# Refining a minibinder against a rubrerythrin domain

The surface this binder covers is a long loop and the helical stretches beside it, a mix of hydrophobic side chains, exposed backbone and charged groups. It belongs to a rubrerythrin diiron-binding domain-containing protein from Desulfallaceae. All structures and binding effects described here come from computation, not experiment.

Target: MTGQLLTELDVYRIAITNEMRGASFYSSMAANSTDDKTKAIFHKLAEEEKEHHKAFQAILQKAEEITAEPLNKQTASYLKTLSENSVFPVEMNDLVARITPNQALAMGIQAEKDSILLYQELYIHTSSADVKDMLSKLLQEEKLHLVELREQYEELQS

Starting binder: MKFDYKILNDDQFVEVFMKGRKWIKQGVPDDEMREKLKKLFKKFKIDISEEEVDELMEELKKYFQ

Predicted starting complex, target first:
């Protein structure tokens, strides 16, 4: 630990950042696509990631209404590791011009799997019934999003 | 010169990014990371130059620092 005890709120703040990275990645892919079908796919994915970002903002606001307890060291270490497992790059402007749509979708599929793991652990550890319900709904949406990504990936393969 | 990611199939592309992220977070020194990248591309059966390895390593560091 680098000095402070991690709280559940800190993990939600990291998750919000990861959702923004996904939205930015998909928006950049849409902007760099010349094919109308491919552009529409990435635009849709970018909008879905923006909705997940809003959902996490609502979760954080709800969680801030109650006193957050520090996580125990083992749980804090595990959640920090999961939250830092984003495959989306921090600086992606020139990357999106140099990869294929299928490579971008494959990265997205891995990112959705990583998100599901993180959100399941948050669900297990939160003591708030309201936050637990919100996470449960978000998890269901992430699982549907994973199925959709895989279908779009297969559709773009010839 | 920028690394050409299109020489990788989709699974290889993801594997490069996942392993690269892991090695950078673990603090693997540059010389060791070069060797790990060379072994990974040997597993893929893709010929890669020393120059291409260096460029990929620098890009991964930029993306995940």
């Amino acid at each position: 630990m680098t000095g402070q005890l991690l709280t559940e709120l800190d993990v939600y703040r990291i998750a919000i950042t990861n959702e923004m990275r996904g939205a930015s990645f998909y928006s950049s892919m849409a902007a760099n696509s010349t094919d109308d079908k491919t552009k529409a796919i990435f635009h849709k994915l970018a909008e879905e990631e923006k909705e997940h970002h809003k959902a996490f903002q609502a979760i954080l606001q709800k969680a801030e209404e109650i006193t957050a307890e520090p996580l125990n060291k083992q749980t804090a270490s595990y959640l920090k590791t999961l939250s830092e497992n984003s495959v989306f790059p921090v600086e992606m402007n020139d990357l999106v011009a140099r990869i294929t749509p299928n490579q971008a979708l494959a990265m997205g599929i891995q990112a959705e799997k990583d998100s599901i793991l993180l959100y399941q652990e948050l669900y297990i550890h939160t003591s708030s019934a309201d936050v637990k319900d919100m996470l449960s709904k978000l998890l269901q949406e992430e699982k549907l999003h994973l199925v959709e990504l895989r279908e779009q990936y297969e559709e773009l393969q010839s | 010169m920028k690394f050409d990611y299109k020489i990788l199939n989709d699974d290889q592309f993801v594997e490069v990014f996942m392993k690269g992220r892991k090695w950078i977070k673990q603090g693997v020194p540059d010389d060791e990371m070069r060797e790990k990248l060379k072994k990974l591309f040997k597993k893929f059966k893709i010929d890669i130059s020393e120059e291409e390895v260096d460029e990929l390593m620098e890009e991964l560091k930029k993306y995940f620092q």

The 65-residue binder has three helices. Its N-terminal loop lies along target D94 to Q103, helix 1 crosses target L95, M107 and Q110, and helix 3 meets target R98 and the loop around V90. Each trial alters the current lead, which at first is the starting binder.

## Helices 1 and 3 and the N-terminal loop

Trial 1 combines F17L, R21Y and E59Y. Binder F17 rests on target L95 and M107, R21 hydrogen-bonds to the backbone of target N85 and S86, and E59 forms a salt bridge with target R98. The variant is predicted to bind far worse, with no reliable placement on the target. Hydrophobic, polar and ionic contacts are disturbed together, so no one change can be blamed.

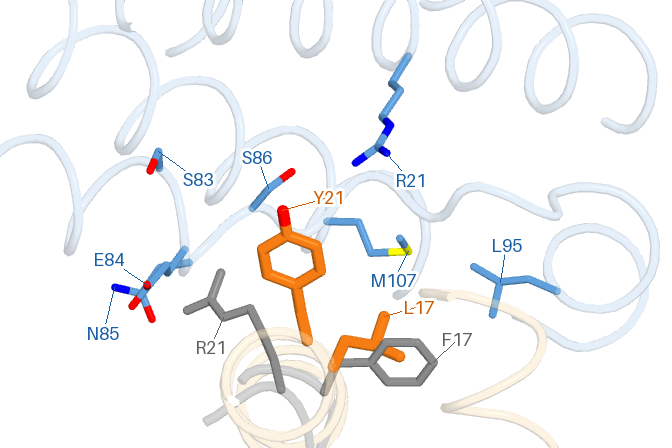
R21Y and F17L near target N85, S86, L95 and M107, with old side chains in gray, new ones in orange and target residues in blue. These views use one predicted model apiece and draw its polar contacts as dashes; the description keeps to bonds found in a majority of the models.

Trial 2 makes R21M, E59P and K62Q, replacing the same two charged binder residues and a lysine that only grazes target D94. Predicted binding is far worse, and the pose is uncertain. Methionine cannot reproduce arginine's hydrogen bonds, while proline removes a charge and may distort helix 3.

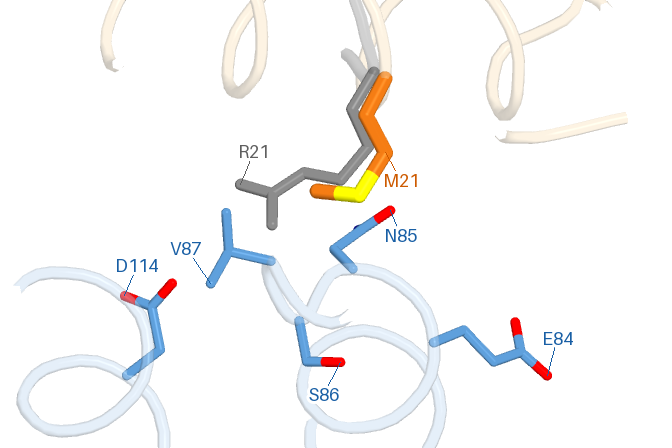
R21M beside target E84, N85 and S86.

Trial 3 pairs K2V with F13H. Binder K2 forms a salt bridge with target D94 and lies against the like-charged R98, while F13 sits on target I99, Q103 and M107. This design is also predicted to bind far worse and finds no dependable pose. Either the missing charge or a more polar ring on a hydrophobic patch could be responsible.

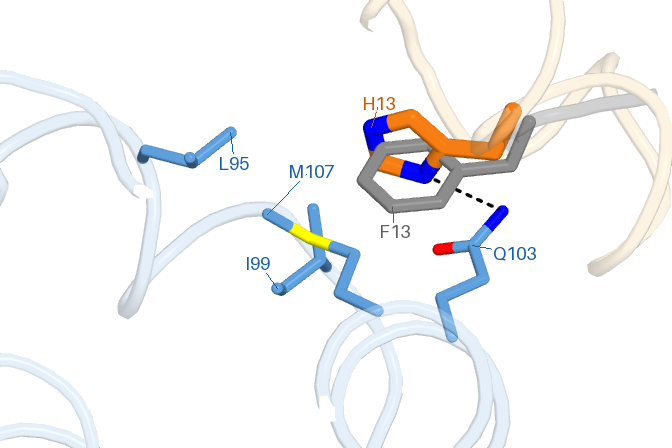
F13H with target I99, Q103 and M107.

In trial 4, K6E reverses the charge of a binder loop residue that leans on target I99 and T100. The model predicts worse binding. The glutamate only brushes target T100, suggesting that lysine's longer chain covers this spot better, though the charge may matter too.

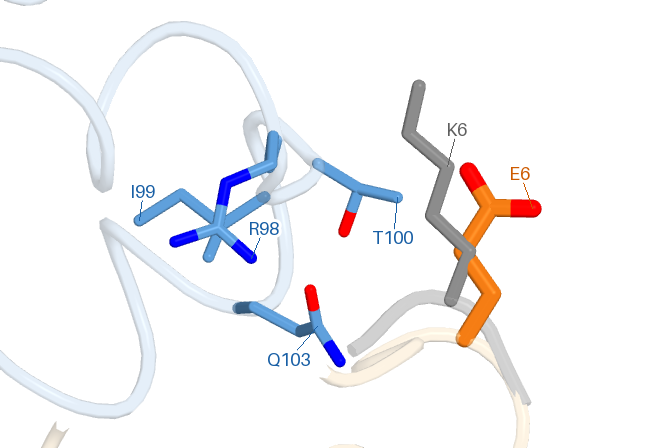
K6E next to target I99 and T100.

Trial 5 brings together R21L and Y63K. Binder R21 bonds to the backbone of the target loop. Y63 lies against target P89, E91 and L95, hydrogen-bonds to R98 and pairs its backbone with V90. The prediction is far worse binding, without a trustworthy pose. Lysine would give up the ring's broad contact and put positive charge near target R98, but the leucine may share the blame.

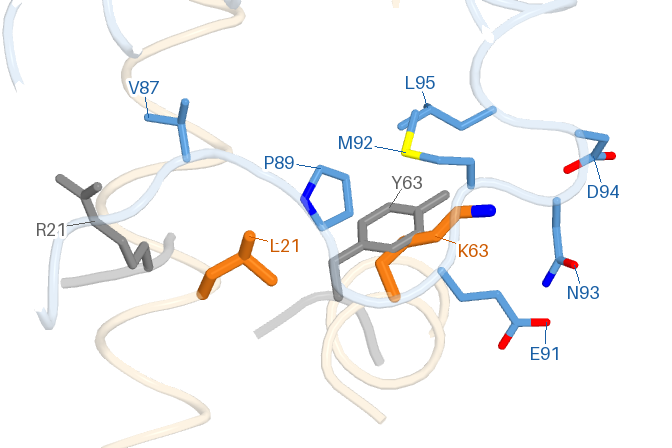
Y63K and R21L, with target V87, P89, E91 and L95.

## The target's loop edge, R98 and hydrophobic patch

Trial 6 tests R21N alone, at the binder position that bonds to the backbone of target N85 and S86. It is predicted to bind better and becomes the current lead. Asparagine hydrogen-bonds to the backbone of target E84 and S86, so a short amide appears to suit this edge. Binder K25 also now lies near the target's own R21, a like charge.

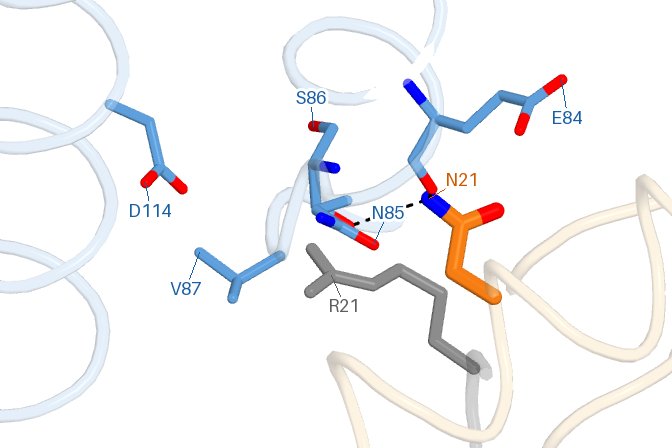
R21N alongside target E84, N85 and S86.

Trial 7, E59G, removes the binder side chain that pairs with target R98. The computed result is worse binding. Glycine makes no lasting target contact, and binder Y5 and Y63 also lose contacts with target R98. The acid may hold that arginine in place for its other partners.

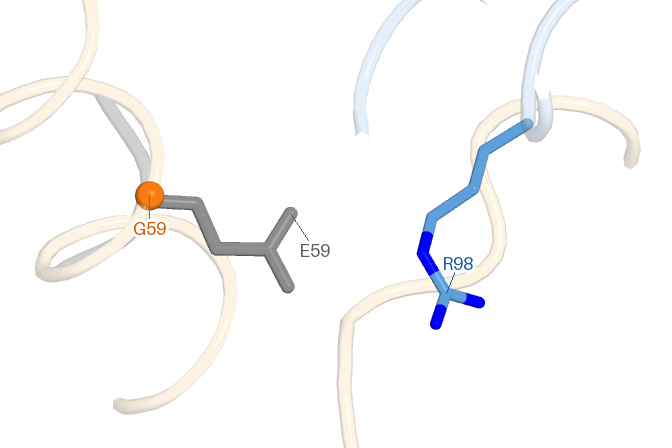
E59G and target R98.

Trial 8 is F17D, in the middle of the binder's helix 1, where the ring faces target L95. Binding is predicted to be far worse, and the variant cannot be placed with confidence. Burying a carboxylate against hydrocarbon means stripping away its water with little in return, which is the likely cost.

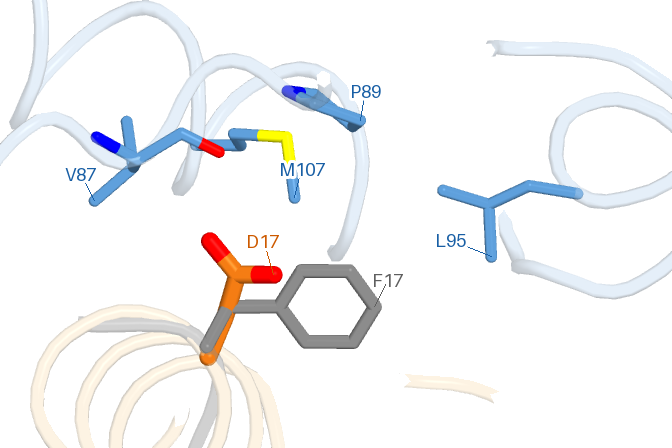
F17D laid onto the earlier design's pose, with target V87, P89, L95 and M107.

Trial 9 makes L8S in the binder's N-terminal loop, where leucine reaches target Q103 through a backbone hydrogen bond. The variant is predicted to bind far worse and has no convincing pose. That contact does not explain the result, since serine has the same backbone. Leucine may instead help shape the loop.

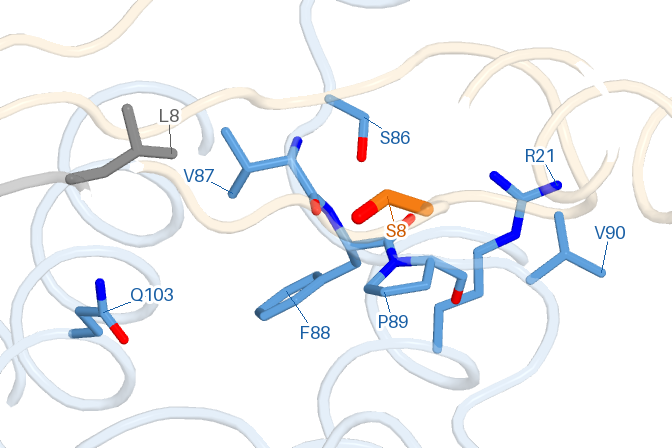
L8S laid onto the earlier design's pose, with target V87, F88, P89 and Q103.

## The rim and the ends of helix 1

Trial 10 combines K25S and E58K. Binder K25 sits close to the positive target R21, while E58 has no regular partner on the target. Better binding is predicted, and both changes enter the current lead. S25 lightly touches target E84, K58 stays clear of the target, and binder Y63 gains a backbone hydrogen bond with target E91. Relief of charge repulsion is a plausible reason, although neither change is tested alone.

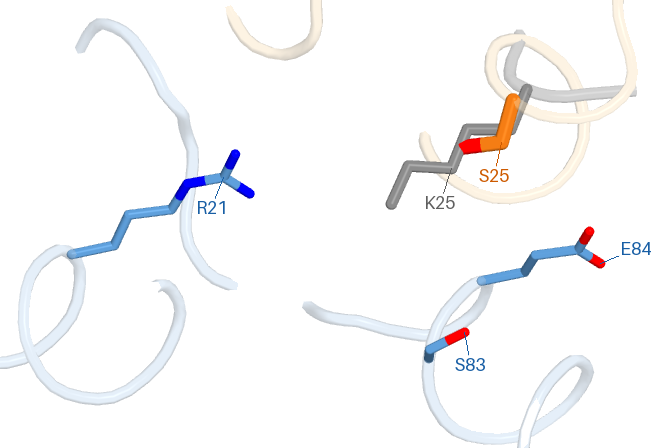
K25S near target R21, S83 and E84.

Trial 11 makes D10E, F17M and M18Q. Binder D10 lies against target N102 and Q103 and hydrogen-bonds to Y153. F17 rests on target L95, and M18 on target N85, V87 and Q110. Predicted binding is about the same, so the current lead stays. E10 keeps the bond to target Y153 and reaches A106, M17 makes only light contacts, and Q18 bonds to the backbone of target N85. Small gains and losses may cancel.

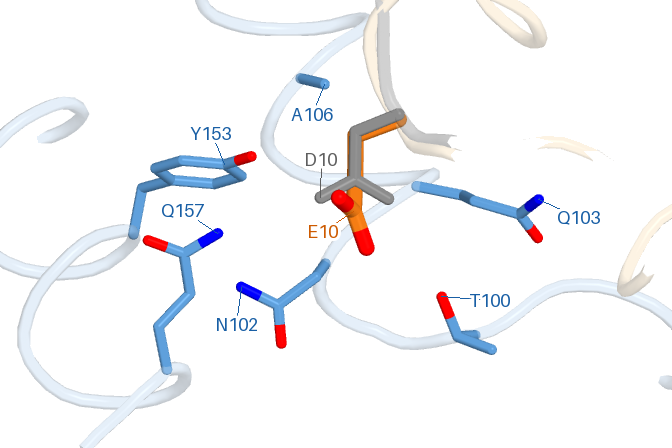
D10E among target N102, Q103, A106 and Y153.

Trial 12 joins K6E to F44L. Binder K6 now rests on target T100, and F44, in helix 2, is away from the interface. The pair is predicted to bind worse. E6 still meets target T100, and binder K62 and Y63 gain contact with target N93, so the contacts offer no clear explanation. The outcome agrees with trial 4 and may reflect the charge reversal, though F44L could contribute.

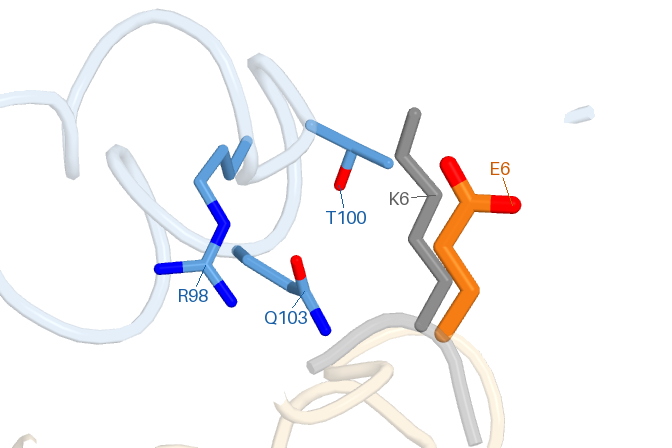
K6E with target R98, T100 and Q103.

In trial 13, E59L puts a hydrophobic side chain in place of the binder's salt bridge to target R98. The model predicts far worse binding. Leucine only skims target D94 and R98. Elsewhere, binder K2 loses its salt bridge to target D94, and binder L8 and D10 lose contacts with target Q103. As with glycine, removing the acid seems to unsettle more than its own site.

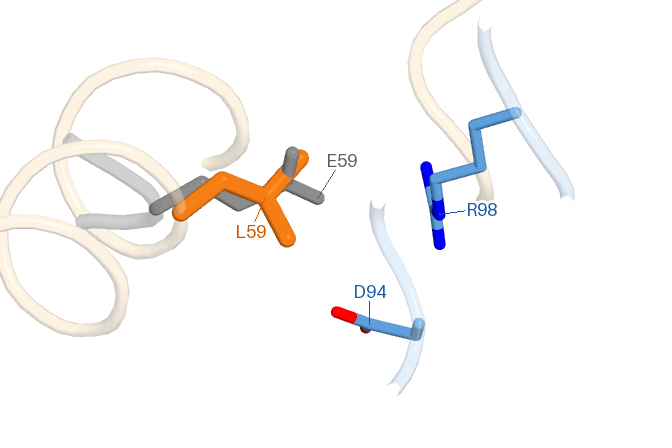
E59L facing target D94 and R98.

Trial 14 makes M18Q, K22R and E59D. Binder M18 covers target N85, V87 and Q110, K22 pairs its backbone with target E84, and E59 bridges to target R98. This variant is predicted to bind better, and all three changes carry forward. Q18 stays on target V87 and Q110, R22 keeps the backbone bond and also lies against target E84, and D59 preserves the salt bridge. The gain comes despite binder V14 losing target M107, Y63 losing its backbone bond to target E91, and K62 nearing the like-charged target R98. The closer fit at target E84 may help, but the credit cannot be divided.

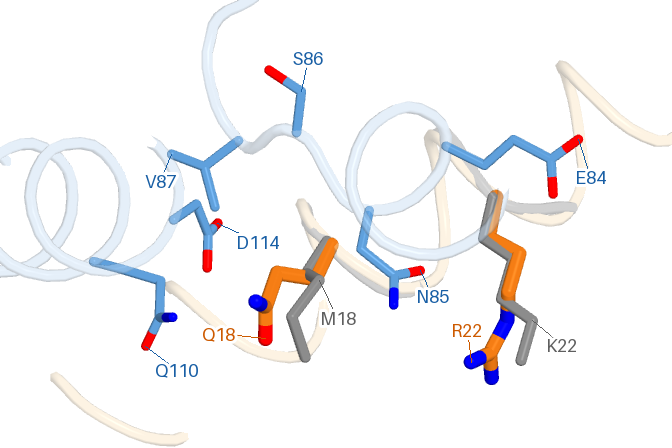
M18Q and K22R by target E84, N85, V87 and Q110.

## Contacts with target Y153, Q110 and V87

Trial 15 pairs D10I with Q18N. Binder D10 hydrogen-bonds to target Y153, and Q18 spans target V87 and Q110. Predicted binding is far worse. Isoleucine occupies the site but cannot bond to target Y153, the shorter N18 no longer reaches target Q110, and binder R22 loses its backbone bond to target E84. Both ends of helix 1 give up contacts, which probably accounts for the drop.

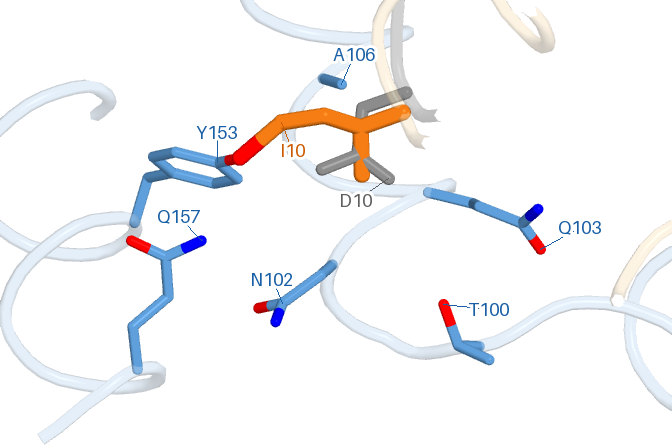
D10I near target N102, Q103, A106 and Y153.

Trial 16 combines I7R, F17M and K38R. Of these binder residues, only F17 consistently meets the target, at L95 and M107. No clear change in binding is predicted, and the current lead is kept. M17 holds on to target L95, while binder F13 gains contact with that residue and V14 with target M107. Neighbours may make up for the missing ring, provided position 17 stays hydrophobic. Neither arginine settles on the target.

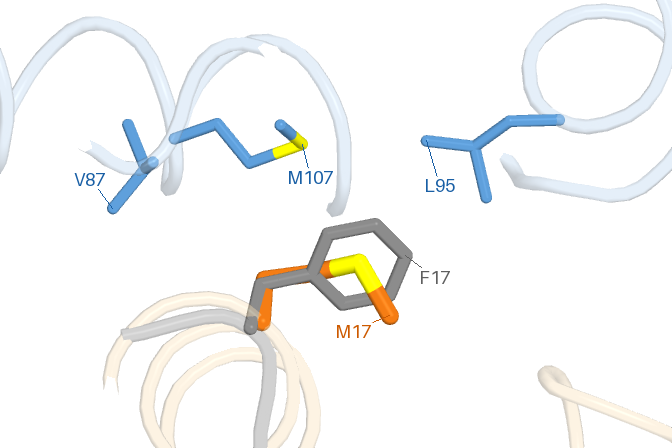
F17M with target V87, L95 and M107.

Trial 17 makes D10E and Q18R, at the binder positions that face target Y153 and target V87 and Q110, respectively. The design is predicted to bind worse. Yet E10 keeps its hydrogen bond, and R18 retains glutamine's contacts while adding a salt bridge to target D114. The contacts do not explain the loss, and they show that an extra salt bridge need not improve a design.

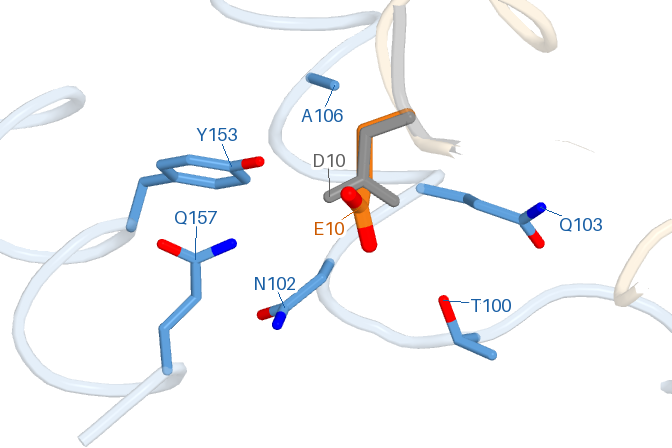
D10E beside target N102, A106 and Y153.

Trial 18 combines Q26A and F64L. Binder Q26 grazes target E84, and F64 lies across target V87, F88 and P89. The variant is predicted to bind about as well as the current lead and is not adopted. A26 loses touch with the target, and L64 meets the loop only lightly. Binder N21 gains contact with target S86, while Q18 and Y63 lose target Q110 and P89. These outer positions appear to have some latitude.

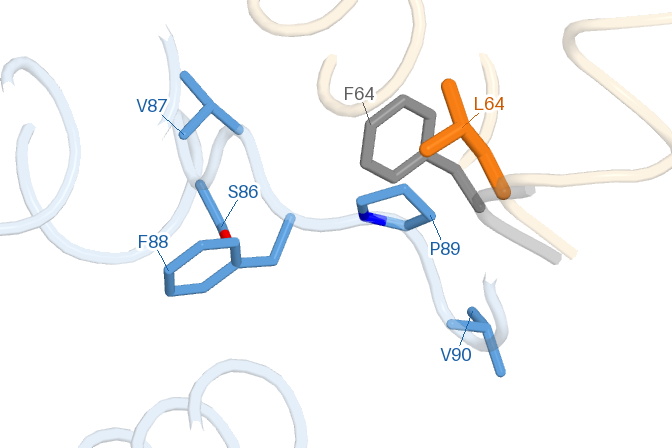
F64L against target V87, F88, P89 and V90.

## The whole interface

The best design comes from trial 14 and carries M18Q, R21N, K22R, K25S, E58K and E59D. It is predicted to bind far better than the starting binder, with a confidently modelled interface.

Final binder: MKFDYKILNDDQFVEVFQKGNRWISQGVPDDEMREKLKKLFKKFKIDISEEEVDELMKDLKKYFQ

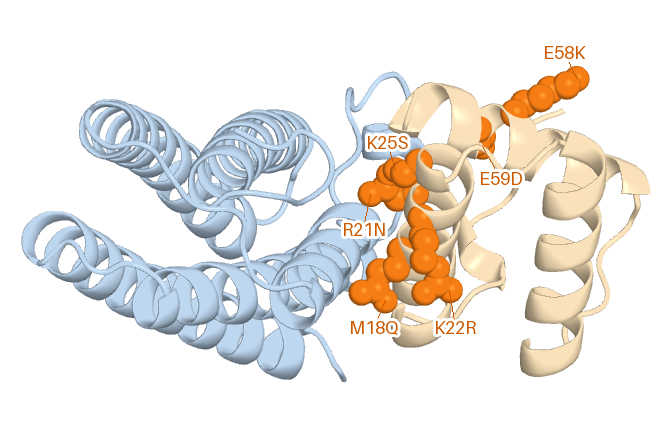
The final complex, with the target in pale blue, the binder in pale orange and side chains that differ from the start as orange spheres.

The predictions favor hydrophobic side chains at binder positions 13 and 17, over target L95, I99 and M107. Methionine appears tolerable at 17, whereas aspartate does not. Target R98 calls for an acid at binder position 59, either glutamate or aspartate, and both glycine and leucine are disfavored there. Along the backbone of target E84 to S86, the modelled preference is for asparagine at binder position 21. The best design supports it with Q18, R22 and a small, neutral S25 near target R21, though these were introduced only in combinations.

The predictions also favor keeping binder L8 and avoiding glutamate in place of K6. With less certainty, they support an acid at binder position 10 for target Y153, K2 for target D94, and Y63 against the target's loop and R98. Overall, the computed results argue against burying charge in the hydrophobic patch and against trading paired polar groups for hydrophobic ones.